The starting design was a 66-residue minibinder that rested its second and third helices against a largely helical surface of a BON domain-containing protein from Streptomycetaceae.

Target sequence: MADETGRLAGIVSRSDLLKPFLRRDSAIRDEIAHDVLVGTMRLAPDAISVSVAEGVVNLTGHVDERADIPVIVRLCRWVDGVVALHESINYTYDNLALDVEQPR

Starting design: MSEEEFRRELYKTIAERPFNPKRAARIMRRIAERYARENPGDERRAYRIFKEYLPILIAIAEALAS

A model of the two together, with the target as the first chain:
Amino acid sequence: MADETGRLAGIVSRSDLLKPFLRRDSAIRDEIAHDVLVGTMRLAPDAISVSVAEGVVNLTGHVDERADIPVIVRLCRWVDGVVALHESINYTYDNLALDVEQPR
Amino acid sequence: MSEEEFRRELYKTIAERPFNPKRAARIMRRIAERYARENPGDERRAYRIFKEYLPILIAIAEALAS
Repeated sequence: MADETGRLAGIVSRSDLLKPFLRRDSAIRDEIAHDVLVGTMRLAPDAISVSVAEGVVNLTGHVDERADIPVIVRLCRWVDGVVALHESINYTYDNLALDVEQPR
Repeated sequence: MSEEEFRRELYKTIAERPFNPKRAARIMRRIAERYARENPGDERRAYRIFKEYLPILIAIAEALAS
């Protein structure tokens, strides 16, 4: 059923029509910080700094195991609204070499 | 549950159809939380095992993405 407003969100904005259903940056950041980094990866709340601007995620910080970095990246990219992701994450243990020895 | 059953449940979740990797990851986390509750003192091990299976889920998701 169409009504004359068609856009009950109060003409949320015309620019939102060009970026269909982009989530608020704060919601994306909160999901990454709470669900992905703490909830799934079990990182300390301050291990990774998360910033989100126009769907672009920047992760900086430190993890114990290098092999966690590609998992974090993929899980974060699965979050609705993420357009791009950049990471500068350091590690204590280099256990990615075990994963790299296998074909991709 | 035992560790063997824990690993089996994680694998079953990865193999579930229709394939939904985001949902599977959430279910896998809940299974790990249950195992940790049933085995006090083993929380770190529970999540270490869970994290062993996440790359498998991701590899399948990437292979199926087109």

All structures and changes in binding described here were computed, and none was measured in the laboratory.

On the binder's second helix, P21 and K22 lay against target W78, while R29 reached target D35, G39 and T40. On the third helix, L54, I58 and A61 covered the patch around target V71 and W78. Salt bridges joined binder E43, K51 and E62 to target R42, D68 and R74, respectively.

The first variant changed Y to W at position 47 and F to H at position 50, where the old rings had touched target R42 and T40, respectively. It ranked higher and became the running best. Both new rings kept those partners, and binder K51 gained a salt bridge to target E65. That bridge may have helped, but neither mutation could be credited alone.

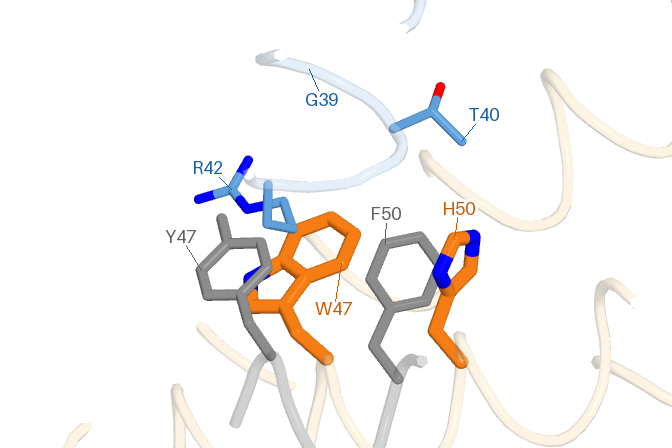
Y to W at 47 and F to H at 50, with old side chains gray, new ones orange, and target G39, T40 and R42 blue. Throughout, dashed lines are the polar contacts of just the one model drawn; only those that persist from model to model count as bonds in the text.

Changing I to N at position 58 replaced a side chain nestled against target V71, R74 and W78. The variant was predicted to bind far worse and could not be placed reliably. A polar amide probably suited this largely nonpolar patch poorly.

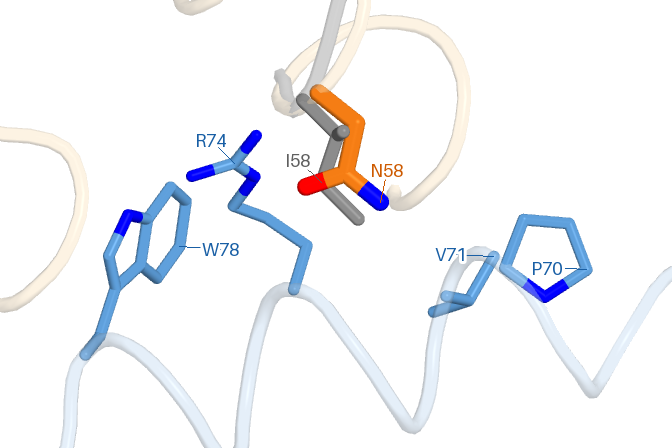
I to N at 58, laid onto the earlier pose beside target V71, R74 and W78.

Next came H to Y at position 50, where histidine lay against target T40. The calculation disfavored it. Tyrosine hydrogen-bonded to the backbone of target T40 and touched R42, but the binder shifted, losing the hydrogen bond from its R29 to target D35 and the bridge from its K51 to target E65. Accommodating the longer side chain apparently cost more than it gained.

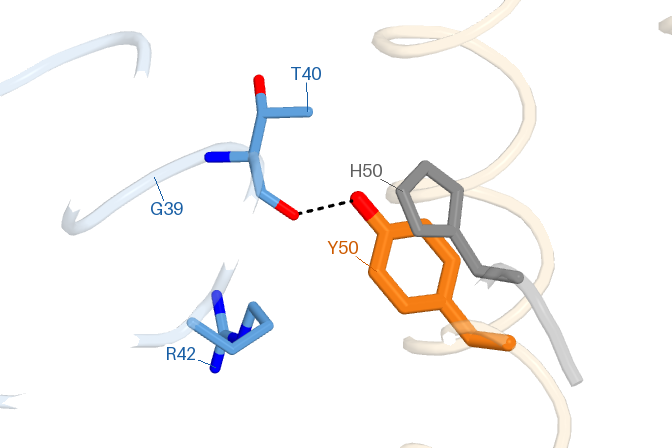
H to Y at 50, with target G39, T40 and R42.

One variant combined E to M at position 43, which had grazed target R42, with L to H at position 54, which had rested on target T40 and V71. It ranked far lower, with no dependable binding arrangement. A polar ring in a nonpolar site was a plausible cause, although the lost charge at 43 could also have mattered.

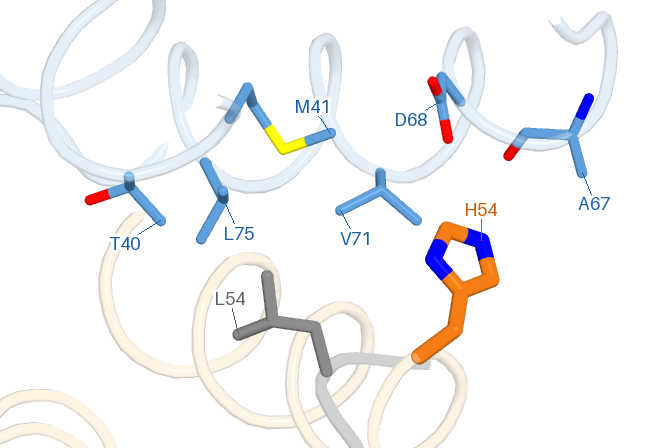
L to H at 54, laid onto the earlier pose near target T40, M41, V71 and L75.

I to L at position 58 was paired with E to D at position 62. The isoleucine had touched target V71, R74 and W78, and the glutamate had both leaned on and formed a salt bridge with R74. Predicted binding was about the same, and the pair was not kept. Leucine met the same partners and aspartate preserved the bridge, suggesting that similar chemistry sufficed.

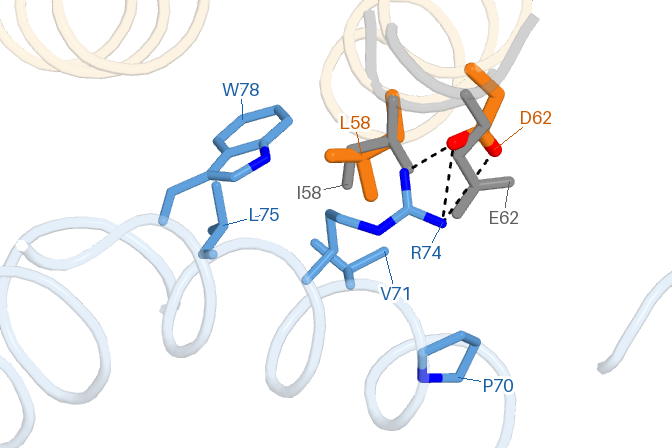
I to L at 58 and E to D at 62, with target V71, R74 and W78.

R to L at position 29 replaced an arginine that hydrogen-bonded to the target backbone at D35 and G39. This variant was expected to be a much weaker binder, and its placement was uncertain. The likely reason was that a leucine side chain cannot donate hydrogen bonds to backbone carbonyls.

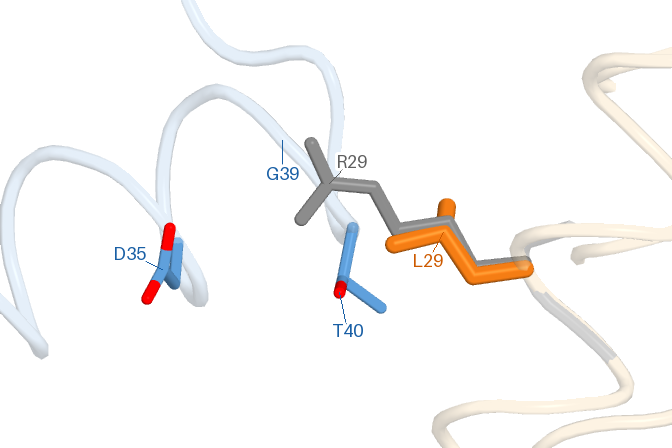
R to L at 29, laid onto the earlier pose beside target D35, G39 and T40.

I to V at position 58 shortened the side chain facing target V71, R74 and W78. The mutation was computed to be favorable and was carried forward. Valine touched target V71 and R74 but no longer W78, while binder P55 settled against target V71. A smaller group that remained nonpolar may have let the helix sit closer.

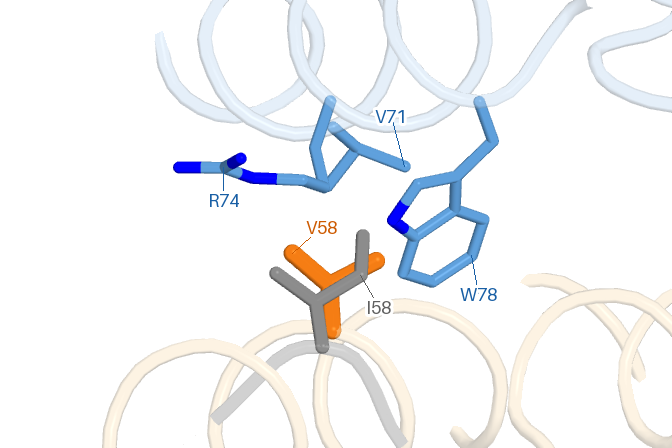
I to V at 58, with target V71, R74 and W78.

In the new running best, binder R29 hydrogen-bonded to the backbone of target D35 and lay against G39. With R to Y at position 29, the design ranked far lower. The binder adopted a different pose, with tyrosine against target P70, V71, R74 and V100, suggesting that the ring could not replace arginine as an anchor.

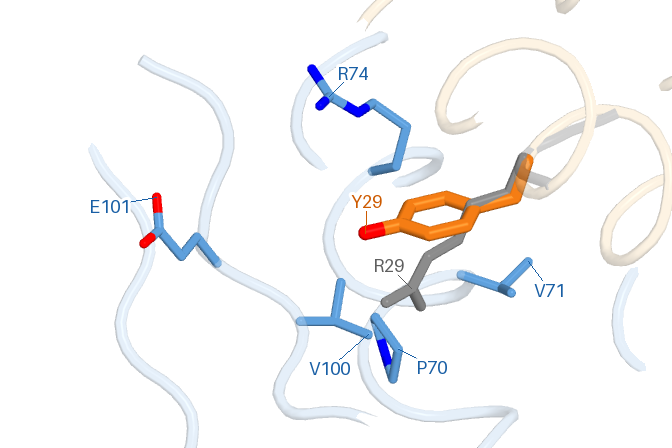
R to Y at 29, with the old binder laid onto the new pose near target P70, V71, R74 and V100.

A to V at position 25 enlarged a second-helix residue that only brushed target L75. The ranking hardly moved, and alanine stayed. Valine reached target T40, but binder R29 lost its hydrogen bond to the backbone of target D35, so gain and loss may have cancelled.

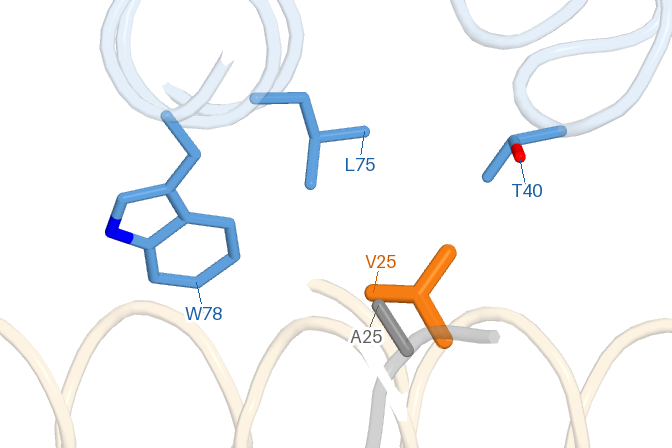
A to V at 25, with target T40, L75 and W78.

E to P at position 62 replaced the salt-bridge partner of target R74. The variant was predicted to bind worse. Proline touched that arginine without pairing with its charge. Binder K22 gained a bridge to target E31 but lost its hydrogen bond to target W78, and binder L54 left target V71. Both the missing charge and proline's strain on a helix may have contributed.

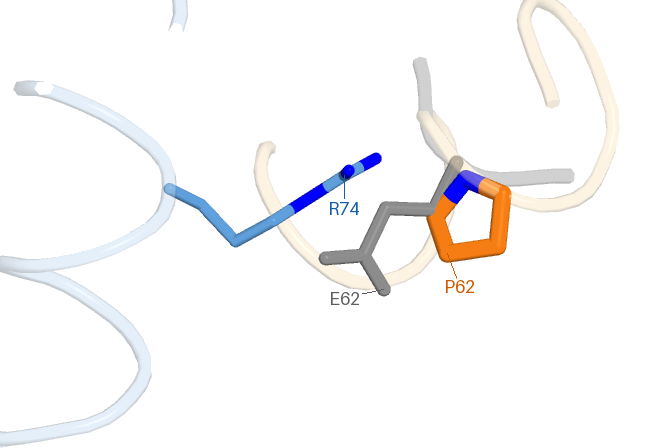
E to P at 62, with target R74.

R to G at position 29 removed the side chain that met target D35 and G39. The calculation strongly disfavored this. Glycine made no lasting contact, and a new bridge from binder R26 to target E31 apparently could not compensate. Like leucine and tyrosine, glycine lacked a long, positively charged hydrogen-bond donor.

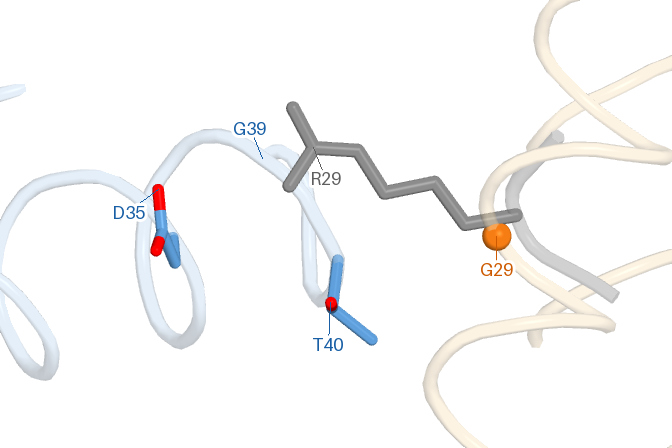
R to G at 29, with target D35, G39 and T40.

H to N at position 50 exchanged the ring on target T40 for a small amide. The result was expected to be a weaker binder. Asparagine scarcely reached that threonine, and binder K22 again traded its hydrogen bond to target W78 for a bridge to E31. Together with the tyrosine result, this suggested a preference for a ring of moderate size.

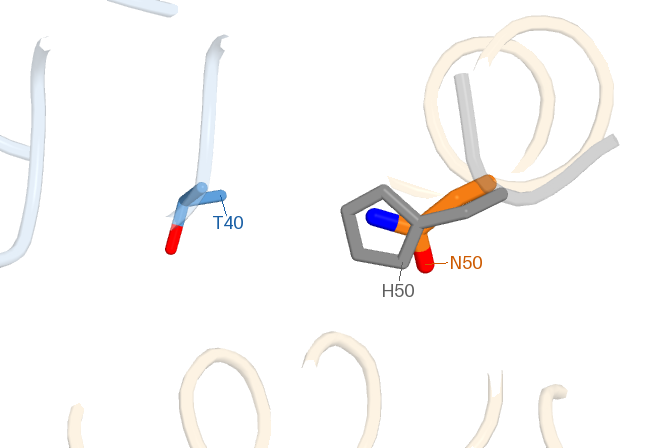
H to N at 50, with target T40.

K to H at position 51 altered the residue that bridged target E65 and D68. The variant ranked far lower, and no convincing pose emerged. Histidine, shorter and mostly uncharged, probably could not serve this acidic pair.

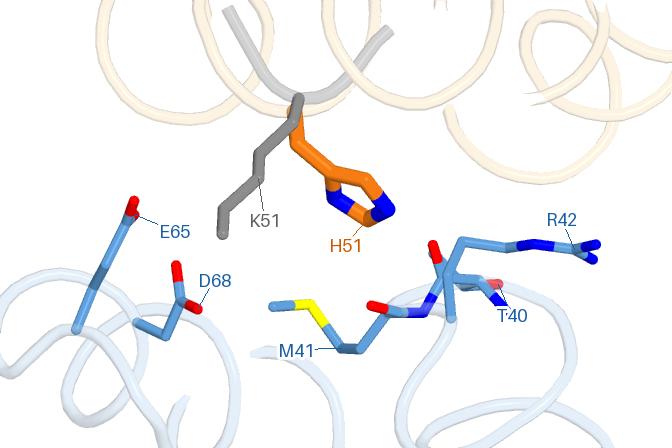
K to H at 51, laid onto the earlier pose near target M41, E65 and D68.

A to L at position 25 put a longer side chain where alanine had skimmed target L75. The calculation was essentially indifferent, so the running best stood. Leucine made contact with target L75 and W78, and the contacts did not explain why this brought no gain.

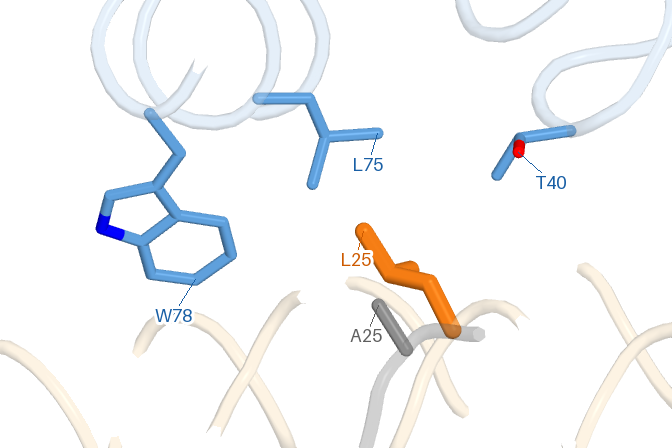
A to L at 25, with target T40, L75 and W78.

I to R at position 56 and L to F at position 57 changed third-helix residues that had no persistent target contact. Together they were computed to be highly unfavorable. Arginine grazed target E101, Q102 and P103, phenylalanine met target W78, and binder L54 gained target M41. These contacts did not account for the drop, though the binder's own packing may have suffered.

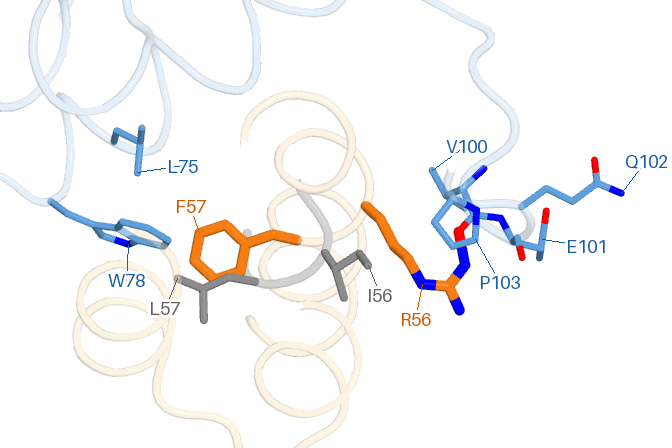
I to R at 56 and L to F at 57, with target W78, E101, Q102 and P103.

P to A at position 55 replaced a third-helix proline resting on target V71. This variant was predicted to bind better and became the running best. Alanine itself barely reached that valine, but binder K51 now lay against target M41 and D68, and binder L54 against target L75. Removing proline plausibly relaxed the helix and seated its neighbors more snugly.

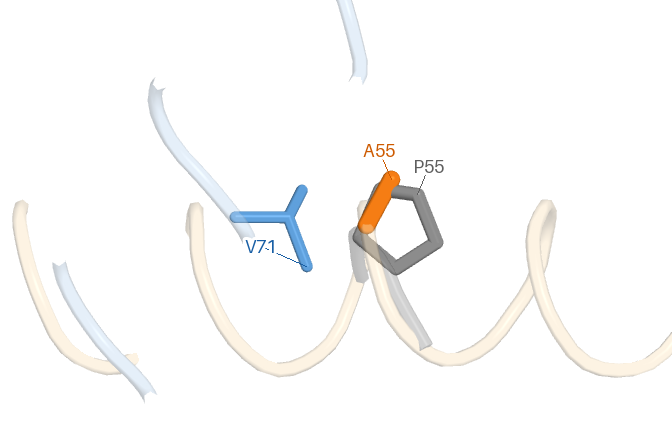
P to A at 55, with target V71.

P to G at binder position 40, a loop site with no stable target contact, accompanied H to F at position 50, which faced target T40. The pair ranked about level with the running best and was not adopted. Glycine stayed out of contact and phenylalanine kept target T40, consistent with a ring of moderate size sufficing, although binder K51 lost its bridge to target E65.

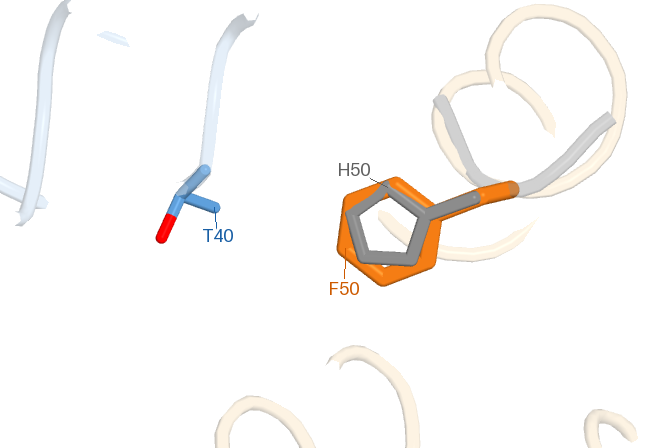
H to F at 50, with target T40.

R to K at position 29 replaced an arginine that now hydrogen-bonded to target T40 and the D35 backbone and also formed a salt bridge with D35. Predicted binding changed little, and arginine was retained. Lysine lost the bridge but kept the hydrogen bonds and the contact with target G39 and T40, suggesting that a long, positive donor mattered more than the bridge itself.

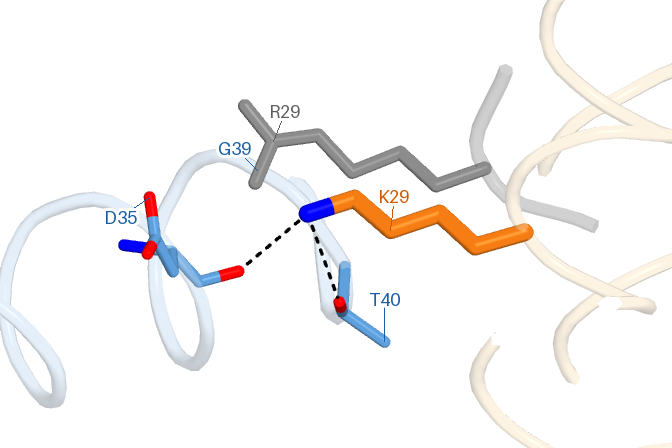
R to K at 29, with target D35, G39 and T40.

The best design overall carried Y to W at position 47, F to H at 50, P to A at 55 and I to V at 58. It ranked far higher than the start, and its interface was predicted with confidence.

Final design: MSEEEFRRELYKTIAERPFNPKRAARIMRRIAERYARENPGDERRAWRIHKEYLAILVAIAEALAS

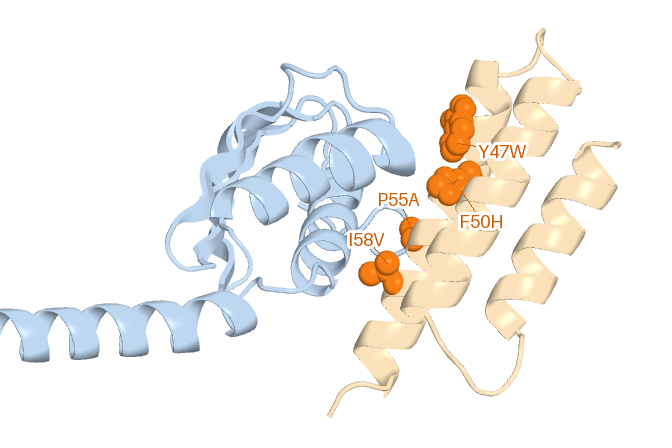
The final complex, with the target pale blue, the binder pale orange and side chains that differ from the start as orange spheres.

Against this target, the predictions favored a nonpolar center flanked by charged anchors. At the center, binder L54 and a compact V58 covered target V71, R74 and L75, while binder P21, K22 and A61 lay against target W78. The anchors were arginine or lysine at binder position 29 for target D35, G39 and T40, lysine at 51 for target E65 and D68, and an acidic residue at 62 for target R74. Histidine or phenylalanine at 50 suited target T40, with binder E43 and W47 meeting target R42 nearby.

The predictions disfavored leucine, tyrosine or glycine at 29, tyrosine or asparagine at 50, histidine at 51, a polar amide at 58, and proline in the third helix at 55 or 62. The paired mutations at 43 and 54 and at 56 and 57 were also disfavored, though their separate effects remained unknown, and extra bulk at 25 brought no predicted benefit.